Client: The target is TsaB, the dimerization subunit type 1 of the tRNA (adenosine(37)-N6)-threonylcarbamoyltransferase complex, from an unclassified Bartonella.

Target sequence: MTLLIIDTATRLSATALFDGDTCLVFDTNPLEKSPAEHLMQQIETIMEKADKSFTDIDRIIVNTGPGSFTGIRIGVSAARGFGLALNKPVIGISLLEAKAFSLRNSQYAISIIEEGHGGTLMAQHFNAAGSQLTPAYTANADDIRKNLMGEILMSGSGAANIKSPLIAARKSPQYFEILQSLAVLGEQKSPQEALPTPIYMRPPDAKPQVGFALPRI

Starting minibinder: MRRGRQDPALVREASLSFLIVDVLKIFVEVVKDPGMENYEEKKEELKEEMKKLKKESPLILFKVVMKEIDELLKKLNEEESDELLEFLDDVFS

This is the structural model for those sequences.
Amino acid sequence: MTLLIIDTATRLSATALFDGDTCLVFDTNPLEKSPAEHLMQQIETIMEKADKSFTDIDRIIVNTGPGSFTGIRIGVSAARGFGLALNKPVIGISLLEAKAFSLRNSQYAISIIEEGHGGTLMAQHFNAAGSQLTPAYTANADDIRKNLMGEILMSGSGAANIKSPLIAARKSPQYFEILQSLAVLGEQKSPQEALPTPIYMRPPDAKPQVGFALPRI
Amino acid sequence: MRRGRQDPALVREASLSFLIVDVLKIFVEVVKDPGMENYEEKKEELKEEMKKLKKESPLILFKVVMKEIDELLKKLNEEESDELLEFLDDVFS
């Protein structure tokens, strides 16, 4: 299965082509001021380097975050646009899932802590095999610390905010391991179960929700 | 450059692209004025118009959006950018 990987949720603008778990080509650049245009150029370049046609793509896999707020939205929009234009499935994988998958099978349960918008933290806890123990949730450092159980391998951009004797190890996956995790997870998941929905840390709209207000009787 | 001159497909592509850009620009103006009368109704009208344009060519819609979105986002704060990106997510779904 040929996979197109899009990740603009981290501090990078990254795209890759995979055949199963084998990387054919990838490209990463710092996230630019014009990230949509640069992403499109990167995709064209990797398709050419791999000698692939867009019709060869079987699935588009996108990192849904958390991370760069604007970057996530551009990456998800590009992935959805490709899916629409090519009539191919789009799979959303969170950064939390991808990092946990890359860190699996270490003897420790895994806690991924990402720093979000406004200094909030997003956490998710996984067993040693990388299976989800909790949904992702937003909390402060003290509340996350209270939720730790057992011996923990901790990772993520917000991990330094958490101190606990339960933390047996701290590790950051190499970026390529994150890309590989996106590819493996994206090939395994059902499109209906892994929608490319962006993950946000703030309210989606500060305005009143007039559109679902009850009509006058 | 004789090829593409007077080509009806290129004329239709140019016309469709102009309409898509116009809807995007109007949407940006709407989200910058949330106190306007019929704000939510206006947003819904623009969404429906863009869905009609999507049906004419999903590929042209995608190309135009990806060409324009960086410049549009520069004009918007975070809340306004959220509105534009939510609009696009719904249109692309």

Consultant: All structures and effects of sequence changes discussed here come from computer predictions, not measurements.

Client: What happens when the binder takes L to Q at position 88 and F to A at position 92?

Consultant: The mutant ranks lower, and the starting sequence remains the working design. Binder F92 rests against the target's S77, R80, G81 and L84, while L88 has no consistent partner. Alanine cannot cover what the ring does, and glutamine may weaken the binder's fold. The mutant cannot be placed reliably, and either replacement could be responsible.

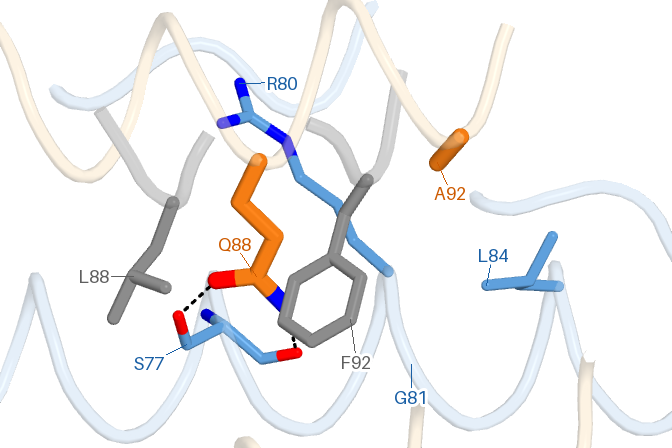
F to A at position 92 and L to Q at position 88 near target S77, R80, G81 and L84, with old side chains gray, new ones orange and target residues blue. Dashes in these pictures mark polar contacts in a single prediction; the discussion ignores those that don't recur across predictions.

Client: And D to E at position 70, with K to S at position 74?

Consultant: Predicted affinity decreases, so neither is kept. D70, in the binder's third helix, hydrogen-bonds to the backbone of target A36 and E37, near the start of a helix. Binder K74 only grazes target K33 and S34. The longer glutamate might overshoot those backbone groups, though the mutant's placement is too uncertain to tell.

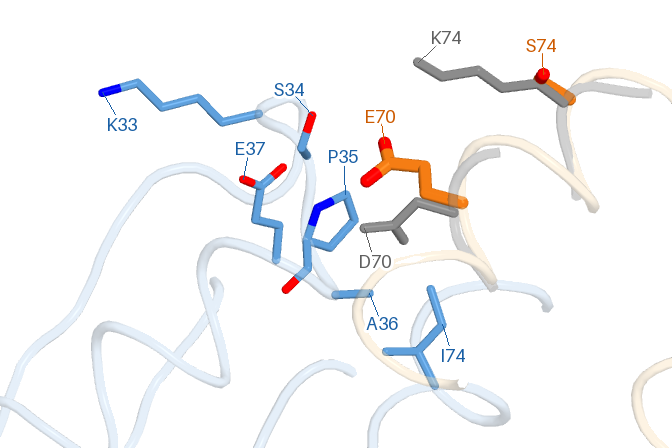
D to E at position 70 and K to S at position 74, with target K33, S34, A36 and E37.

Client: What about D to K at position 70 alone?

Consultant: Computed binding goes down, and D70 stays. It sits close to the like charge of target E37, so lysine might seem a natural partner, yet no dependable complex emerges. Lysine's side chain cannot accept hydrogen bonds from backbone amides, and I infer that these matter more than relieving the repulsion.

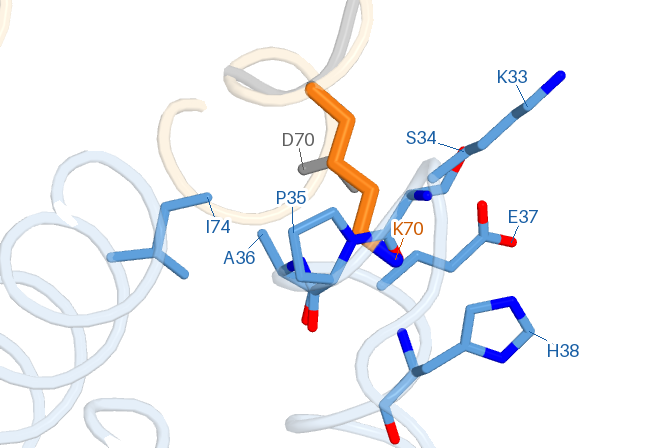
D to K at position 70, overlaid on the earlier pose beside target S34, A36 and E37.

Client: Next, D to E at position 82 and E to Y at position 83?

Consultant: The rank is about the same, and the working design is unchanged. In the binder's fourth helix, D82 touches target F69 and forms salt bridges with R73 and R202. E82 keeps only F69, and Y83 loses a faint contact with target K207. Binder D89 now pairs with target R73, which may offset the losses.

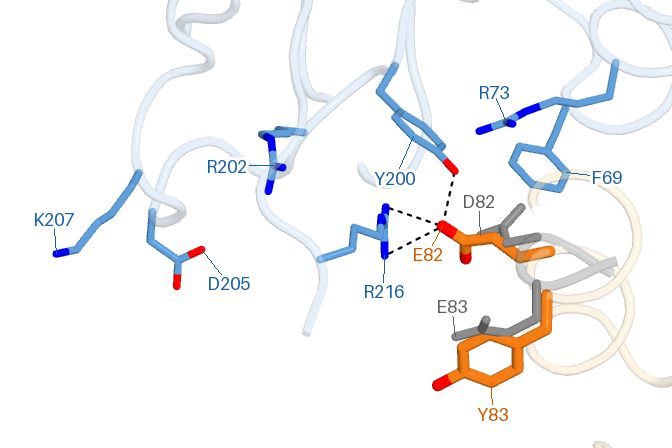
D to E at position 82 and E to Y at position 83, with target F69, R73, R202 and K207.

Client: How does D to S at position 70 fare, with S to A at position 93?

Consultant: This mutant ranks lower and is dropped, with no trustworthy pose to inspect. The binder's terminal S93 only brushes target R80, so I suspect position 70. Serine can hydrogen-bond, but it is shorter and uncharged, and may not reproduce aspartate's hold on the target backbone.

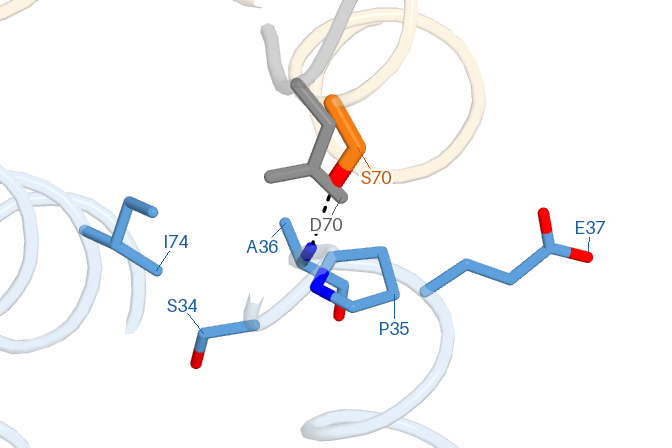
D to S at position 70, with target S34, A36 and E37.

Client: What about P to M at position 58 and F to L at position 62?

Consultant: Predicted affinity increases greatly, and this becomes the working design. Both lie in the binder's third helix. M58 reaches target A85 as well as L84, which proline already touches. L62 keeps the ring's contacts with target M40, G81 and F82 but gives up A78. The binder repositions: its K54 leaves target L84, its K55 meets L86, and its L59 gains F54 and F82. A longer side chain at 58 and a smaller one at 62 may seat the helix better on this hydrophobic patch, but their contributions cannot be separated.

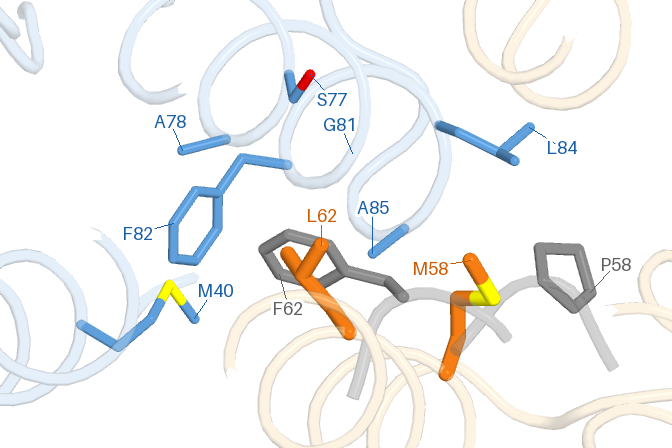
P to M at position 58 and F to L at position 62, with target M40, G81, F82, L84 and A85.

Client: Then M to W at position 66, with E to I at position 78?

Consultant: Computed binding goes down sharply, so both are discarded. Binder M66 fits among target A36, M40, I74, S77 and A78, and binder E78 touches F69. A rigid tryptophan may be too bulky for a space that flexible methionine fills. That remains a guess, given the second replacement and an unresolved binding mode.

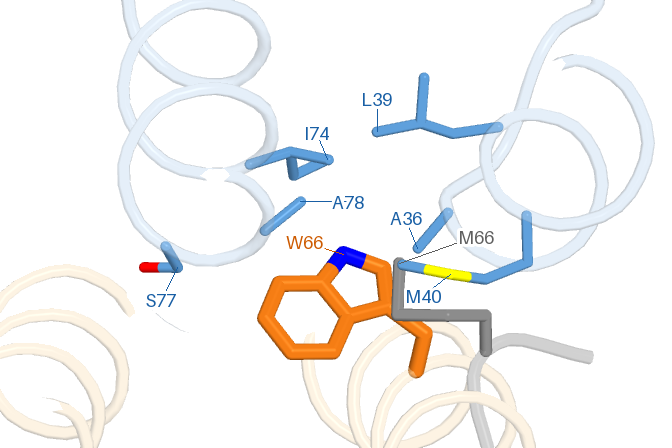
M to W at position 66, with target A36, M40, I74, S77 and A78.

Client: And L to Y at position 59, with K to R at position 63?

Consultant: It ranks far lower, leaving the working design as it is. Binder L59 nestles against target F54, F82, A85 and L86, while K63 makes a salt bridge with target E44. The new contacts cannot be predicted reliably. Arginine preserves the charge, so tyrosine's bulk and hydroxyl in an oily site are the likelier problem.

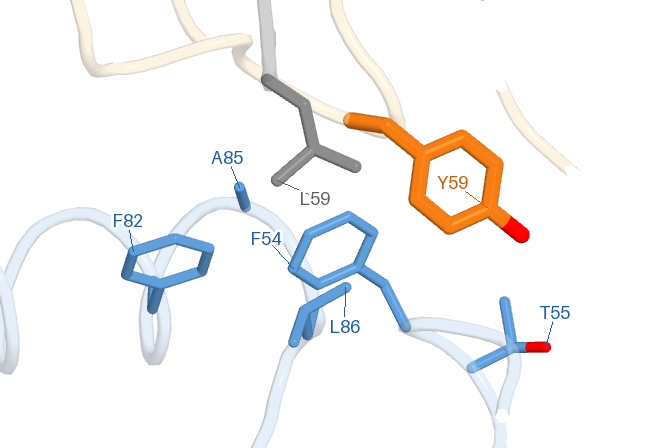
L to Y at position 59, with target F54, F82, A85 and L86.

Client: What does K to H at position 67 do?

Consultant: Predicted affinity is essentially unchanged, and K67 stays. Lysine lies against target E37, whereas histidine hydrogen-bonds to it. Elsewhere, binder D89 gains a salt bridge to target R73 and binder E78 leaves F69. Position 67 seems to accept either polar residue.

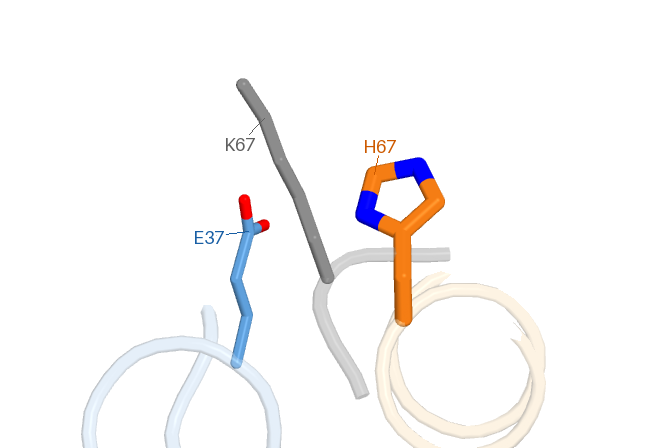
K to H at position 67, beside target E37.

Client: How about L to M at position 62 and S to K at position 81?

Consultant: The mutant ranks much lower and is set aside. M62 trades target M40 for A78, and K81 loses serine's contacts with target F69 and R73. As the binder moves, its L59 lets go of target L86 and its L73 of target I74. Methionine may fit less well, or lysine may be repelled by target R73; the pair cannot distinguish these.

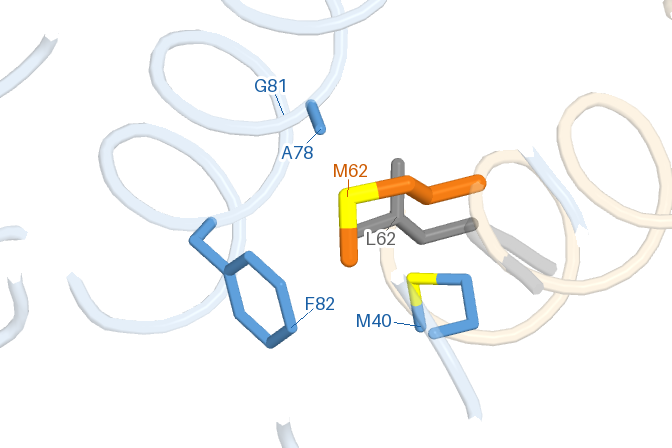
L to M at position 62, with target M40, A78, G81 and F82.

Client: And L to P at position 62?

Consultant: Predicted affinity decreases steeply, so L62 is retained. No credible arrangement replaces leucine's contacts with target M40, G81 and F82. Proline lacks a backbone amide hydrogen, and here it probably distorts the binding helix as well as filling less space.

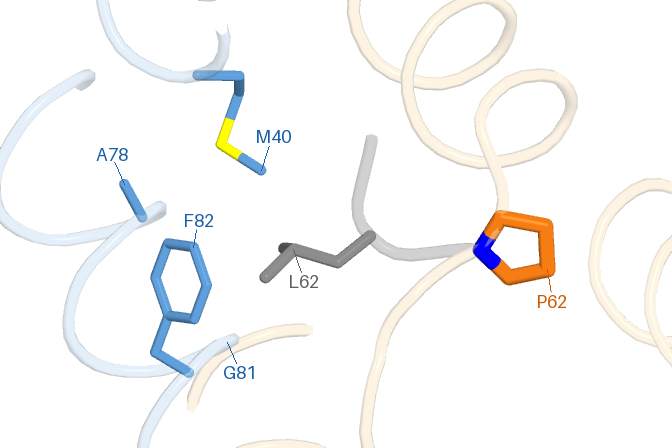
L to P at position 62, overlaid on the earlier pose with target M40, G81 and F82.

Client: What comes of D to G at position 70 and E to A at position 78?

Consultant: Computed binding goes down, and neither carries forward. In a shifted pose, binder A78 still meets target F69, but G70 hardly reaches target A36 and the hydrogen bonds to the backbone are gone. That fits the view that aspartate anchors this spot, although position 78 may contribute.

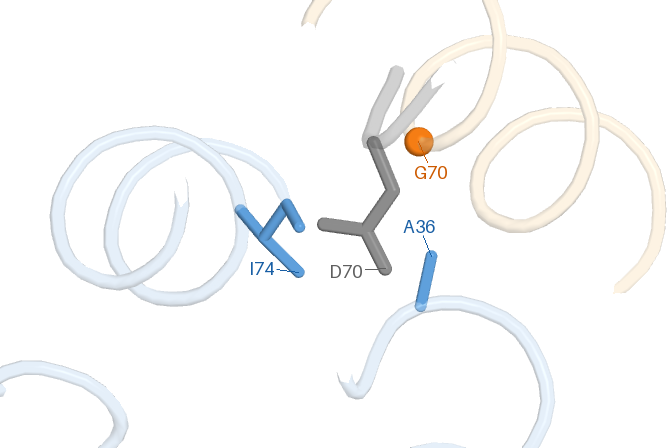
D to G at position 70, with the old binder overlaid on the new pose near target A36 and I74.

Client: Now K to Y at position 74 and E to W at position 78?

Consultant: This pair ranks far lower and is not adopted. Y74 skims target K33 instead of S34, and W78 extends beyond target F69 to Y200 and P203. However, the binder shifts and its F92 loses target R80 and G81. The added aromatic contacts may come at the expense of the fit elsewhere.

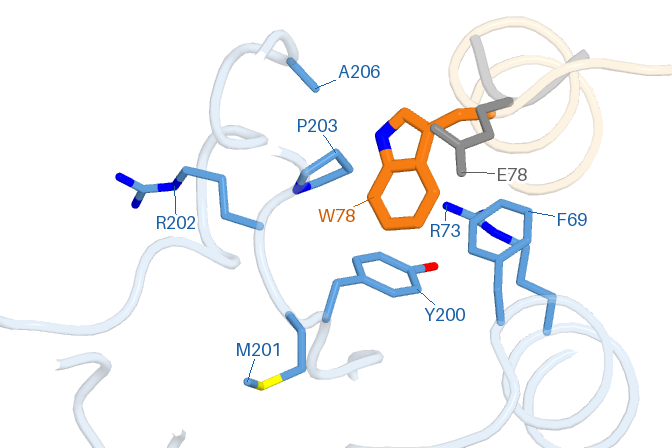
E to W at position 78, with target F69, Y200 and P203.

Client: What about D to E at position 82, with V to I at position 91?

Consultant: Predicted affinity increases, and both enter the working design. E82 exchanges aspartate's salt bridge to target R73 for contact with F69. The pose adjusts, with binder E86 and D89 both pairing with target R73 and binder L88 meeting S77, while binder L73 and E78 lose their contacts. I91, like valine, only grazes target L84. The rearranged charges may help, but E82 also appears in an earlier mutant with no gain, so neither replacement can take sole credit.

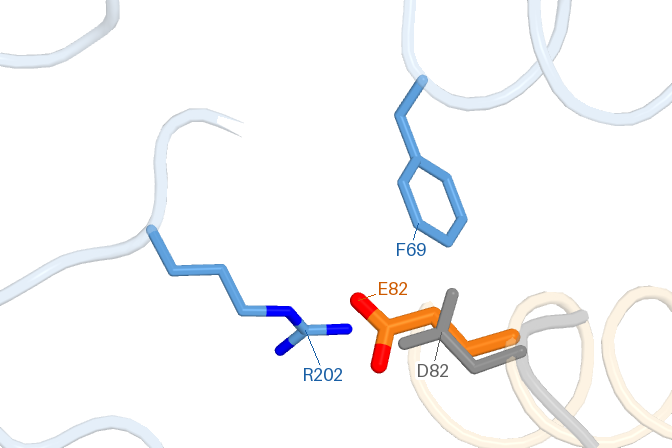
D to E at position 82, with the old binder overlaid on the new pose near target F69 and R202.

Client: And L to D at position 85?

Consultant: The mutant ranks lower, so it is not kept. Like leucine, binder D85 lies against target R73, and it adds a hydrogen bond to Y200. But the binder shifts, and its E86 and D89 lose their salt bridges to that arginine. The position seems to prefer a nonpolar side chain, despite the nearby positive charge.

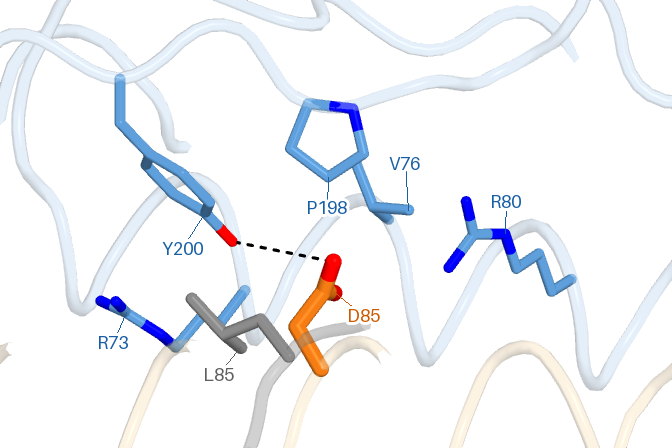
L to D at position 85, with the old binder overlaid on the new pose near target R73 and Y200.

Client: What about L to F at position 85?

Consultant: Computed binding goes up, making this the working design. Binder F85 keeps target R73, adds a hydrogen bond to it involving backbone, and reaches I74. Binder L73 regains target I74 and binder D89 pairs with R80, although the salt bridge from E86 and contacts with target S77 are lost. The broader ring plausibly covers the arginine and isoleucine better.

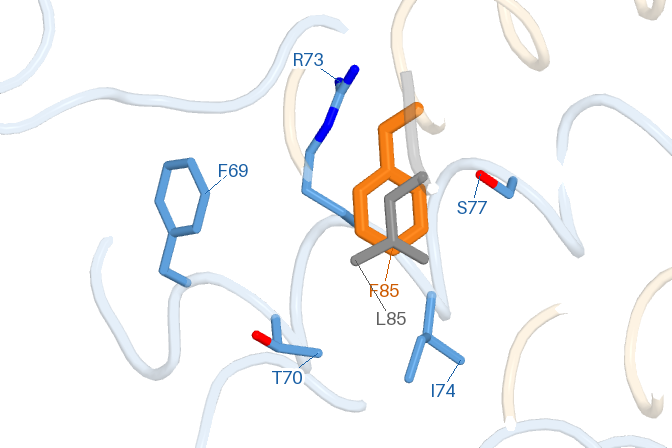
L to F at position 85, with target F69, R73, I74 and S77.

Client: Which design comes out best overall?

Consultant: That one, which ranks far higher than the start and has a confidently predicted interface. It carries P to M at position 58, F to L at position 62, D to E at position 82, L to F at position 85 and V to I at position 91.

Final sequence: MRRGRQDPALVREASLSFLIVDVLKIFVEVVKDPGMENYEEKKEELKEEMKKLKKESMLILLKVVMKEIDELLKKLNEEESEELFEFLDDIFS

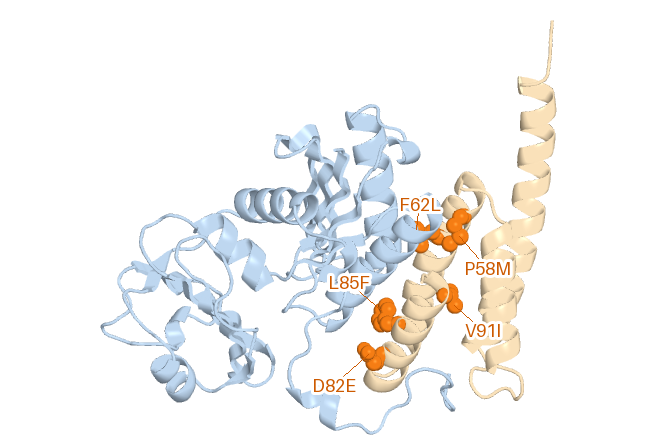
The whole final complex, with the target pale blue, the binder pale orange and side chains that differ from the start as orange spheres.

Client: So what does this target want from a binder?

Consultant: The predictions favor an intact helix presenting aliphatic side chains, M58, L59, L62 and M66, to the hydrophobic surface around target M40, F82, A85 and L86. On that helix, they favor aspartate at 70 for the target backbone at A36 and E37, while binder K63 pairs with target E44 and position 67 tolerates lysine or histidine. On the next helix, they favor phenylalanine at 85 against target R73 and I74, with binder F92 over R80 and G81, and acidic D89 pairing with both arginines.

They disfavor proline at 62, lysine at 70 and aspartate at 85. Larger aromatics at 59, 66, 74 or 78, and alanine at 92, also look risky, though that evidence comes only from paired replacements.